The target was a PadR family transcriptional regulator from Euryarchaeota.

Target sequence (residues named without a prefix): MRDHKHQGRGFLSFLILWMLRNDKMNGSEITDEMEKRKGRRFSPGTIYPVLKKLKDKGLIIDDEEKRYSLTEKGKKELIIRIDNFFKSFHDLEEMRKYRNDYEQ

Starting antibody Fv (heavy chain H: and light chain L:, each numbered sequentially): VH: QVQLVQSGAEVKKPGASVKVSCKASGYSFTDILINWMRQAPGQGLEWMGWILTDDGETTYADKFQGRVTFTLDTSISTAYMELSRLRSDDTAVYYCARLLERIIITGSEKDIWGQGTLVTVSS VL: DVVMTQSPLSLPVTLGQPASISCRSSQSLLFDKKDNYLHWYLQKPGQSPQLLIYLASNRYSGVPDRFSGSGSGTDFTLKISRVEAEDVGVYYCMQLNAAPFTFGQGTKLEIK

This is the structural model for those sequences.
């Protein structure tokens, strides 16, 4: 069960859930993908505790090869996080235009 | 310039709690992790855990689980470490730090430690 | 927990001479066959630790080139090609490949 105190604040956990939406990924693949998105590579000592917390919350599971995937609870949580994101960023196209006009 | 400035030294009795503050200046508080370490007099360094500054997620070392709490006040760019049920062997200098994990963005990633906060626990 | 073992624990050195510090981990610190998550810190008397070498072999900004790091997996070495008076302090290796992050016991470098 997601705590209301953390609603809409966990961007790292949101990105991990999003990465796992279609495929299983191991810790190394999650780290690589996070690096591409954030421009910063987290250490394994940082990434694995976050994965453990998501697993303890029942949002992800791993297999015997340490590949992670979403549970049904995790999929529902991901949808909630997506909804909250778009509620906050309902004007993404205007943001993109603003950035492009500024960088000219 | 990014700095971590900690609160001043504290003297506590066994059984009390202590709350150490760690204030970031510059742009670093939107950065991802504040780590907490301690160092007993004449001893080595010991990691206590970290807090993510963007969402408040925490990881505590097992030794401190149940006694330590990390919190944030993002309005003043400050992280806090509270240690409860203090014992004499909790006497140490406590550090907050933003540890370097890997430099990917040219010239921007830094390893920054607070100046340390001496907490003395004595009867 | 990953145990970090430093050697020696006490290192008296003559000014201008080389110094070498060993750090051994109980588990490999090499992640994904790419990086060794091992840092070297110097704690000068009365100061906070300062980073010297990150990811086993990379010199941190502003650190003199007389400092170098090497090693991979479980066996790491910090070298100082010519020790200067300002190098006095306690040297720590730290691993961040697994939580809890753990430090070696420290190596106290002194000028003899």
């Amino acid at each position: 069960m997601r705590d209301h105190k953390h609603q809409g604040r966990g961007f790292l956990s949101f990105l991990i859930l999003w990465m796992l939406r279609n495929d299983k990924m191991n810790g190394s693949e999650i780290t690589d993908e996070m690096e591409k998105r954030k421009g910063r590579r987290f250490s394994p000592g940082t990434i694995y505790p976050v994965l453990k917390k998501l697993k303890d919350k029942g949002l992800i599971i791993d297999d015997e090869e340490k590949r992670y995937s979403l549970t049904e609870k995790g999929k529902k949580e991901l949808i909630i996080r997506i909804d909250n994101f778009f509620k906050s960023f309902h004007d993404l196209e205007e943001m993109r235009k603003y950035r492009n006009d500024y960088e000219q | 310039q990014v700095q971590l400035v900690q609160s001043g030294a504290e003297v506590k009795k066994p059984g009390a709690s202590v709350k150490v503050s760690c204030k970031a200046s510059g742009y670093s508080f939107t950065d991802i992790l504040i780590n907490w370490m301690r160092q007993a007099p004449g001893q080595g360094l010991e990691w206590m855990g970290w807090i993510l500054t963007d969402d408040g997620e925490t990881t505590y070392a097992d030794k401190f689980q149940g006694r330590v709490t990390f919190t944030l006040d993002t309005s003043i760019s400050t992280a806090y470490m509270e240690l409860s049920r203090l014992r004499s062997d909790d006497t140490a200098v406590y550090y907050c730090a933003r540890l370097l994990e890997r430099i990917i963005i040219t010239g921007s990633e830094k390893d920054i430690w607070g100046q340390g906060t001496l907490v003395t626990v004595s009867s | 927990d990953v145990v970090m073992t430093q050697s020696p624990l006490s290192l008296p050195v003559t000014l201008g001479q080389p110094a070498s510090i060993s750090c051994r981990s109980s588990q490999s610190l090499l992640f994904d066959k790419k990086d060794n998550y091992l840092h070297w810190y110097l704690q000068k008397p009365g100061q906070s630790p300062q980073l010297l070498i990150y990811l086993a072999s990379n010199r941190y900004s502003g650190v003199p080139d007389r400092f170098s790091g090497s090693g991979s997996g479980t066996d790491f070495t910090l070298k100082i090609s010519r020790v200067e008076a300002e190098d006095v302090g306690v040297y720590y290796c730290m691993q961040l490949n697994a939580a809890p992050f753990t430090f070696g016991q420290g190596t106290k470098l002194e000028i003899k």

All structures and binding outcomes described here were predicted, and none was measured.

## Step 1: L:D32R

The replacement L:D32R underperformed the starting design in silico. In CDR-L1, L:Asp32 had packed against and hydrogen-bonded to target Ser28, close to the like charge of target Asp32. Arginine offered a complementary charge, but the variant could not be placed reliably, suggesting that a compact fit at Ser28 mattered more.

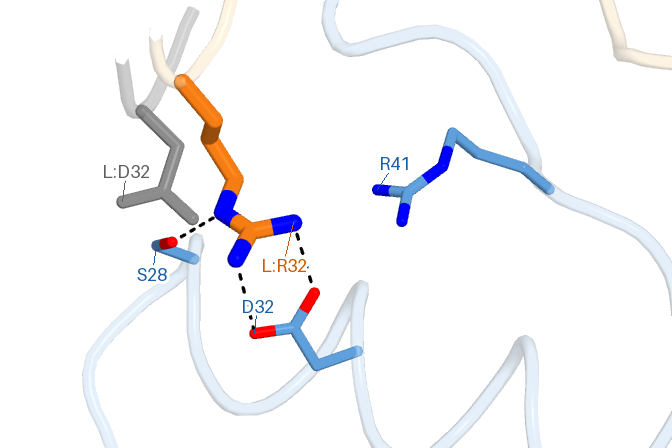
L:D32R near target Ser28, Asp32 and Arg41, with the old side chain gray, the new one orange and target residues blue. The close-ups each come from a single predicted structure, whose polar contacts are dashed; the discussion ignores those that don't recur across predictions.

## Step 2: H:E109W + L:N97F

With H:E109W + L:N97F, computed binding went down. H:Glu109 in CDR-H3 had formed a salt bridge with target Arg40, while L:Asn97 in CDR-L3 had rested on Pro44 and shared a backbone hydrogen bond with Gly45. No dependable pose emerged, and either the lost charge or the added aromatic bulk may have been responsible.

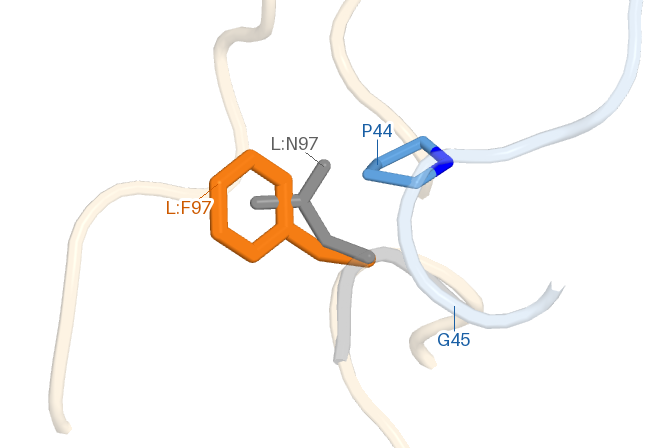
L:N97F beside target Pro44 and Gly45.

## Step 3: H:E101Q + L:F31H

The pair H:E101Q + L:F31H was predicted to diminish binding. H:Glu101 in CDR-H3 had hydrogen-bonded to target Ser43 and Thr46, and L:Phe31 in CDR-L1 had lain against Ser28, Thr31, Pro44 and Tyr48. Glutamine removed a charge and histidine brought a smaller, more polar ring, but the uncertain model could not separate their effects.

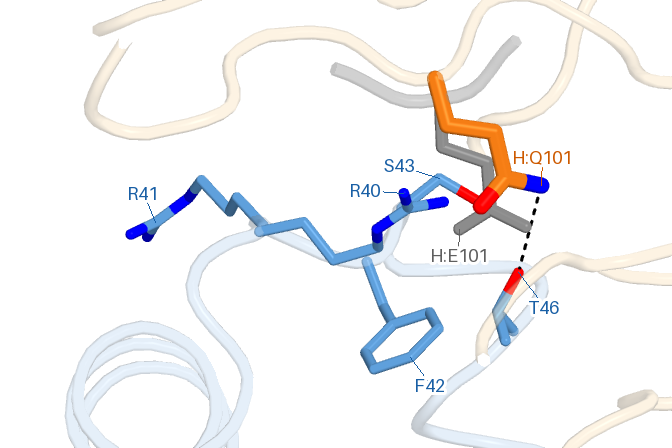
H:E101Q with target Phe42, Ser43 and Thr46.

## Step 4: H:R102F + L:Y37I

Combining H:R102F + L:Y37I lowered computed binding. H:Arg102 in CDR-H3 had touched target Arg41 despite their like charges, and L:Tyr37 in CDR-L1 had covered Ser43 and Pro44. The new binding mode was unclear, although losing the tyrosine ring could have outweighed any relief from repulsion.

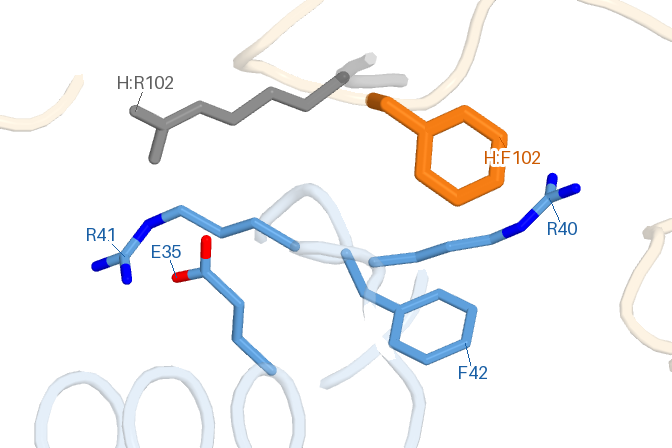
H:R102F among target Glu35, Arg40, Arg41 and Phe42.

## Step 5: H:I32F

H:I32F left computed binding essentially unchanged. In CDR-H1, isoleucine had only grazed target Arg40, whereas phenylalanine packed against it. H:Glu57 also gained a salt bridge to Lys53, and H:Arg98 no longer lay close to Arg40. These apparently favorable contacts did not explain the neutral result, and the starting sequence remained the working design.

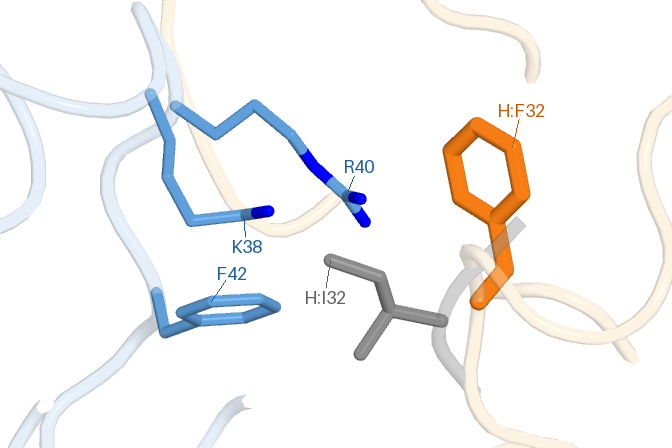
H:I32F near target Lys38, Arg40 and Phe42.

## Step 6: L:F31L

Computed binding fell sharply with L:F31L. Leucine kept the position hydrophobic, yet no credible complex was obtained. The surface formed by target Ser28, Thr31, Pro44 and Tyr48 probably required the broad, flat ring of phenylalanine, a reading also consistent with the histidine variant in step 3.

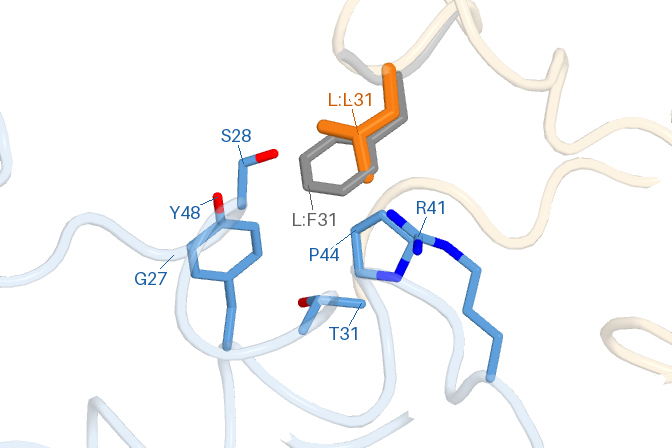
L:F31L with target Ser28, Thr31, Pro44 and Tyr48.

## Step 7: H:I103K + L:F101K

H:I103K + L:F101K outperformed the working design in silico, and both replacements were carried forward. In CDR-L3, L:Phe101 had rested on target Gly45, whereas L:Lys101 hydrogen-bonded to Thr46. Neither H:Ile103 nor H:Lys103 in CDR-H3 made a persistent contact at this stage.

The pose also shifted. H:Leu33 reached target Phe42, H:Asp54 formed a salt bridge with Lys38, and H:Asp55 bonded to the Phe11 backbone, while some packing on Pro49, Arg40 and Thr31 was lost. A flexible hydrogen-bond donor plausibly suited Thr46, but neither lysine could be credited alone.

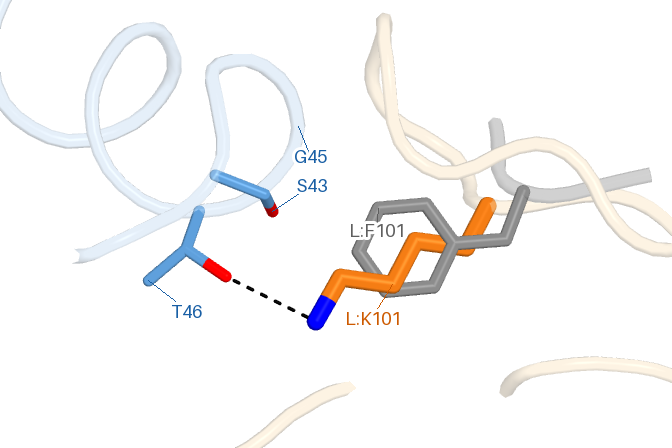
L:F101K beside target Ser43, Gly45 and Thr46.

## Step 8: L:N97V + L:K101F

Relative to the new working design, L:N97V + L:K101F was predicted to diminish binding. L:Val97 preserved the packing on target Pro44 and made a backbone hydrogen bond with Gly45. The restored L:Phe101 exchanged the Thr46 bond for packing on Gly45, and H:Glu57 lost its contacts with Gly10, Leu12 and Ser13. This fitted a useful role for L:Lys101, although the valine may also have carried a cost.

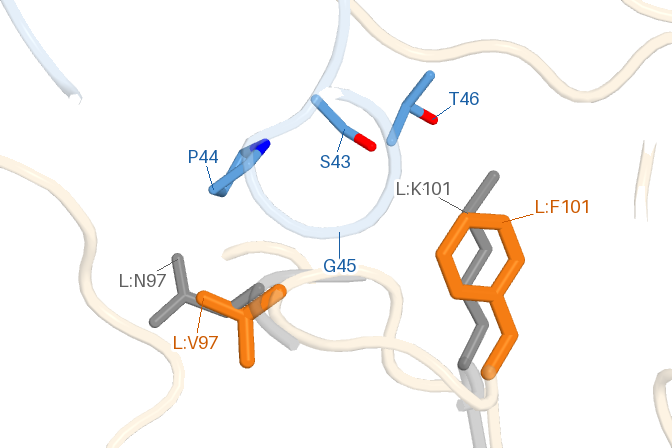
L:N97V + L:K101F along target Ser43, Pro44, Gly45 and Thr46.

## Step 9: H:E101I + L:A98V

H:E101I + L:A98V underperformed by a wide margin in silico. H:Glu101 had packed on target Phe42 and Ser43 and hydrogen-bonded to Ser43, including its backbone, and to Thr46. L:Ala98 in CDR-L3 had merely brushed Gly45. The variant had no reliable placement. Isoleucine's inability to form side-chain hydrogen bonds was a likely cause, though crowding by valine remained possible.

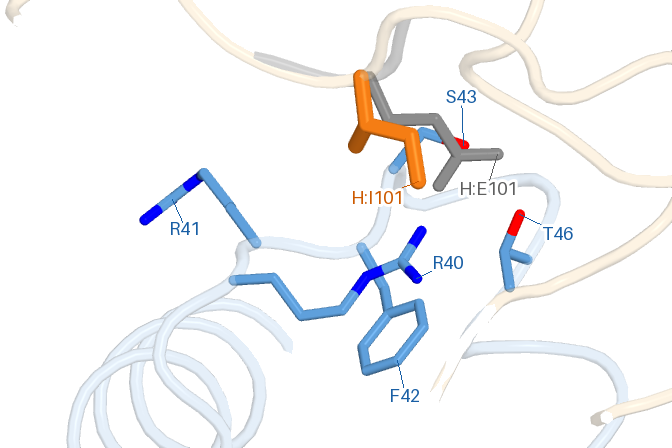
H:E101I laid onto the earlier design's pose, with target Phe42, Ser43 and Thr46.

## Step 10: H:E101T + L:D32P

A large drop in computed binding followed H:E101T + L:D32P. The complex was too uncertain for new contacts to be assigned. Threonine, although polar, was perhaps too short to span target Ser43 and Thr46 as glutamate had. Proline meanwhile removed the side chain that bonded to Ser28 and may have distorted CDR-L1.

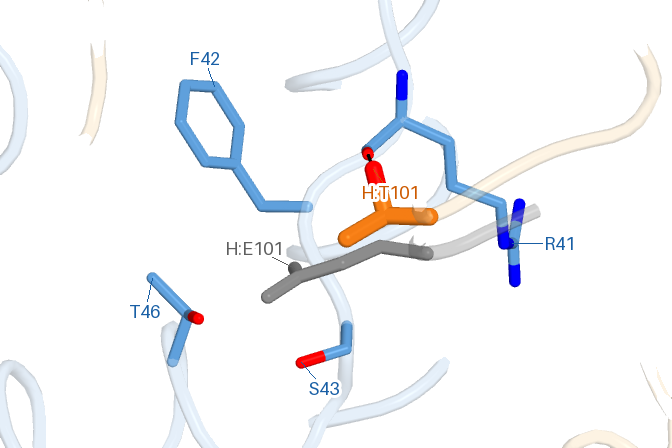
H:E101T near target Arg41, Phe42, Ser43 and Thr46.

## Step 11: H:E101D

On its own, H:E101D was predicted to diminish binding. Aspartate still packed on target Phe42 and Ser43 and gained a salt bridge with Arg40, but the hydrogen bonds to Ser43 and Thr46 disappeared. H:Leu33 also left Phe42, and L:Lys34 approached the like-charged Arg41. Because the charge was conserved, this step suggested that glutamate's extra methylene group supplied necessary reach.

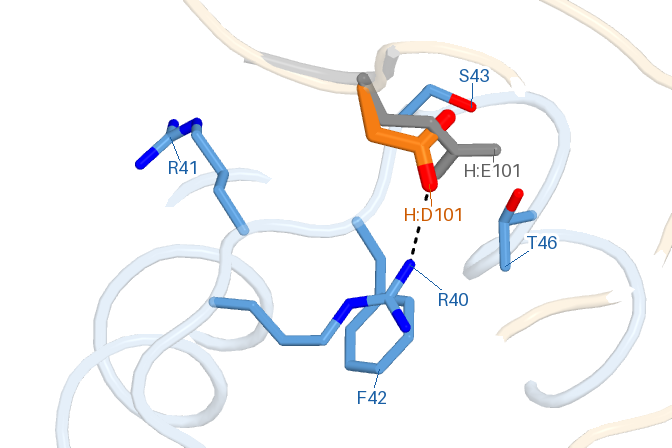
H:E101D among target Arg40, Phe42, Ser43 and Thr46.

## Step 12: H:D31Y + H:L52Y

Computed binding went down with H:D31Y + H:L52Y. In CDR-H1, H:Tyr31 retained the packing and backbone hydrogen bond with target Arg40 but lost aspartate's salt bridge to Lys38. In CDR-H2, H:Tyr52 kept leucine's contact with Leu12 and extended to Lys38 and Phe42. The broader packing may have failed to compensate for the lost charge pair.

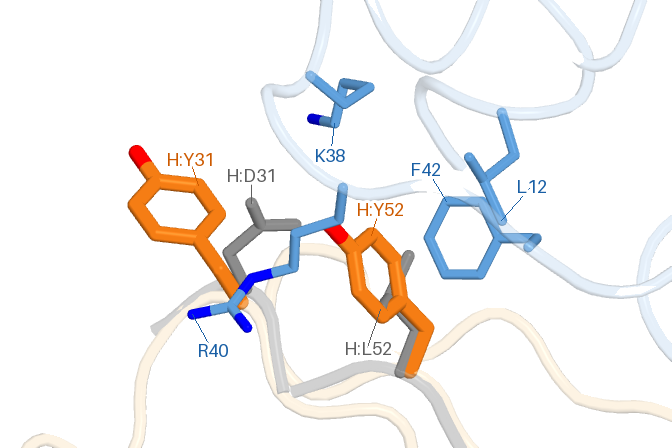
H:D31Y + H:L52Y with target Leu12, Lys38, Arg40 and Phe42.

## Step 13: H:D54S + H:T58I

The CDR-H2 pair H:D54S + H:T58I was predicted to boost binding and entered the working design. H:Ser54 only skimmed target Lys38, with which aspartate had formed a salt bridge, and H:Ile58 kept the backbone hydrogen bond that threonine had made to Lys53. Elsewhere, H:Leu33 lost its packing on Phe42 and H:Glu57 its bond to the Leu12 backbone. The contacts therefore did not account for the improvement.

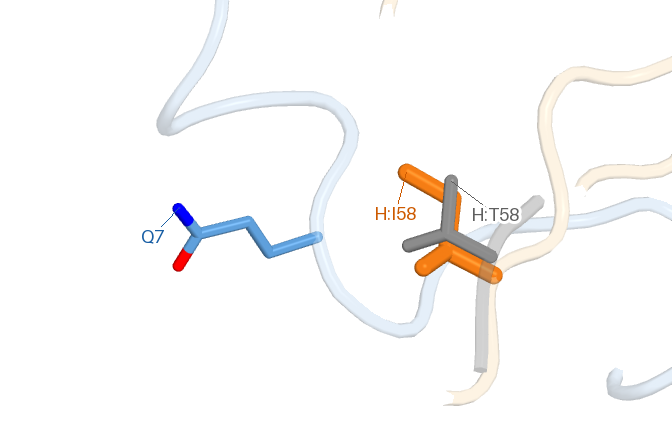
H:T58I with target Gln7.

## Step 14: L:Y37L

L:Y37L underperformed the updated working design in silico. Tyrosine had covered target Ser43 and Pro44, but leucine reached only Pro44. Nearby, L:Phe31 lost its packing on Tyr48 and L:Asp32 its packing on Ser28. H:Glu101 and H:Arg102 gained contacts with Phe42, but H:Arg102 also gave up a salt bridge to Glu35 and neared Arg41. The tyrosine thus appeared to support its neighbors as well as to contact the target.

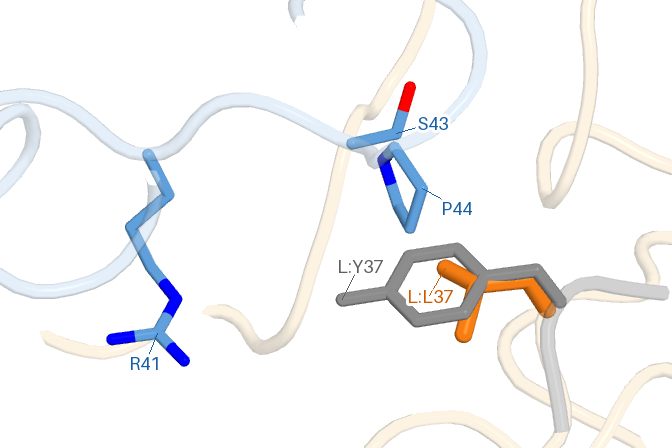
L:Y37L beside target Arg41, Ser43 and Pro44.

## Step 15: L:D32Y + L:Y37G

L:D32Y + L:Y37G was predicted to diminish binding greatly. A bulky ring replaced the small hydrogen-bonding partner of target Ser28, and glycine removed the side chain covering Ser43 and Pro44. No trustworthy arrangement was found. The result agreed with earlier losses at both CDR-L1 positions without showing which mattered more.

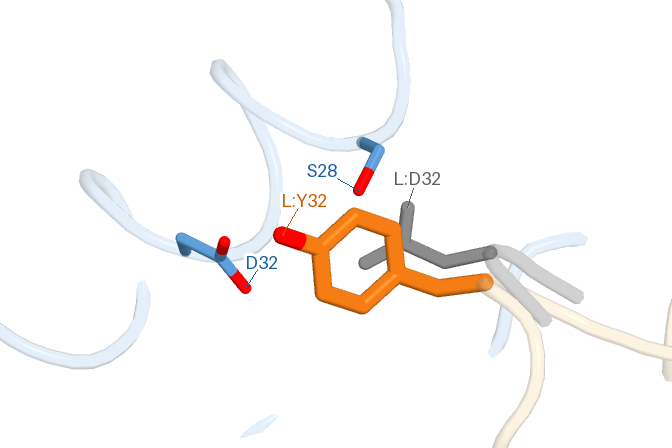
L:D32Y laid onto the earlier design's pose, with target Ser28 and Asp32.

## Step 16: H:R102G

With H:R102G, computed binding went up, and the replacement was kept. Arginine had formed a salt bridge with target Glu35 and packed on Arg41, whereas glycine scarcely met Arg41. H:Glu101 gained packing on Phe42 and lost it on Ser43, H:Glu57 regained its bond to the Leu12 backbone, and framework residue H:Asp73 reached Met1. Glycine may have let CDR-H3 settle more comfortably while removing a positive charge from beside a basic patch.

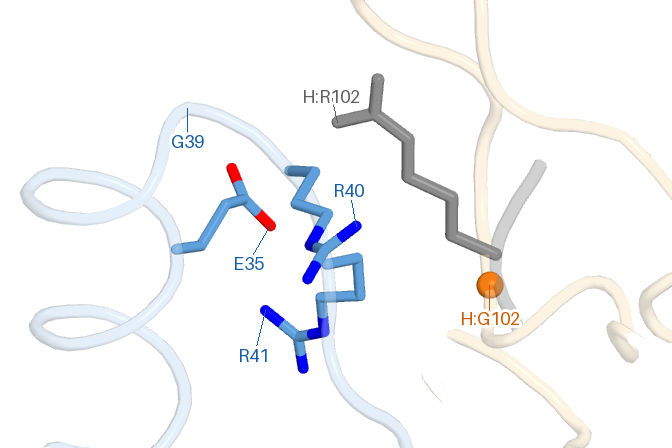
H:R102G near target Glu35, Gly39, Arg40 and Arg41.

## Step 17: H:T106I + L:N97Y

The combination H:T106I + L:N97Y underperformed in silico and was not retained. In CDR-H3, H:Ile106 remained as marginal to target Gly39 as threonine had been. L:Tyr97 made a backbone hydrogen bond with Gly45, where asparagine had lightly touched Pro44 and Gly45, and H:Asp73 lost contact with Met1. These small changes offered no clear explanation.

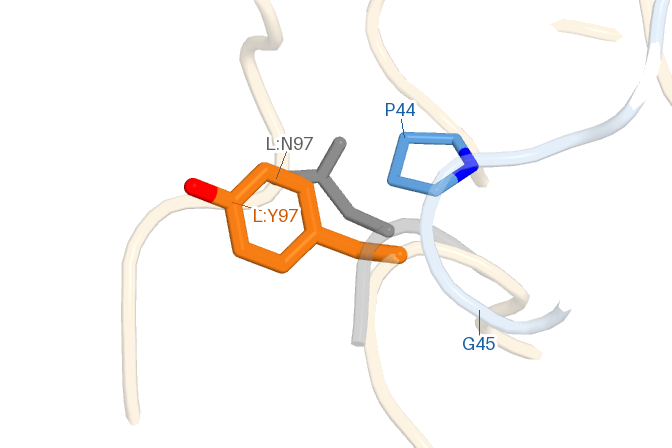
L:N97Y beside target Pro44 and Gly45.

## What the target favored

The best design came from step 16 and carried H:D54S + H:T58I + H:R102G + H:I103K + L:F101K. It far outperformed the starting design in silico, and its interface was predicted with confidence.

Final sequence: VH: QVQLVQSGAEVKKPGASVKVSCKASGYSFTDILINWMRQAPGQGLEWMGWILTSDGEITYADKFQGRVTFTLDTSISTAYMELSRLRSDDTAVYYCARLLEGKIITGSEKDIWGQGTLVTVSS VL: DVVMTQSPLSLPVTLGQPASISCRSSQSLLFDKKDNYLHWYLQKPGQSPQLLIYLASNRYSGVPDRFSGSGSGTDFTLKISRVEAEDVGVYYCMQLNAAPKTFGQGTKLEIK

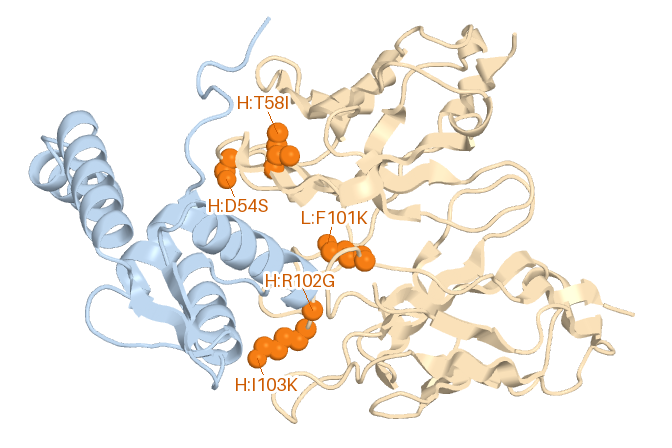
The whole final complex, with the target pale blue, the binder pale orange and side chains that differ from the start as orange spheres.

The predictions favored a binder organized around target Phe42 to Thr46. This stretch was best served by the long acidic side chain of H:Glu101, bonding to Ser43 and Thr46, and by the aromatic rings of L:Phe31 and L:Tyr37 around Pro44. A small hydrogen-bonding residue, L:Asp32, suited Ser28, and glycine was preferred to arginine at H:102.

Paired replacements gave more tentative support to a donor such as L:Lys101 for target Thr46 and an acid such as H:Asp31 for Lys38 and Arg40. In the final model, H:Lys103 also paired with target Glu35, H:Glu57 with Lys53 and L:Lys34 with target Asp32, while H:Trp50 covered Thr46 and Val50.

The predictions argued against shortening H:Glu101 or exchanging either CDR-L1 ring for an aliphatic side chain. Variants that neutralized H:Glu101, enlarged L:Asp32 or placed hydrophobic or aromatic residues at L:97 also fared worse, though mostly alongside another replacement. Overall, side-chain reach and shape appeared to matter more to computed binding than an extra salt bridge or added bulk.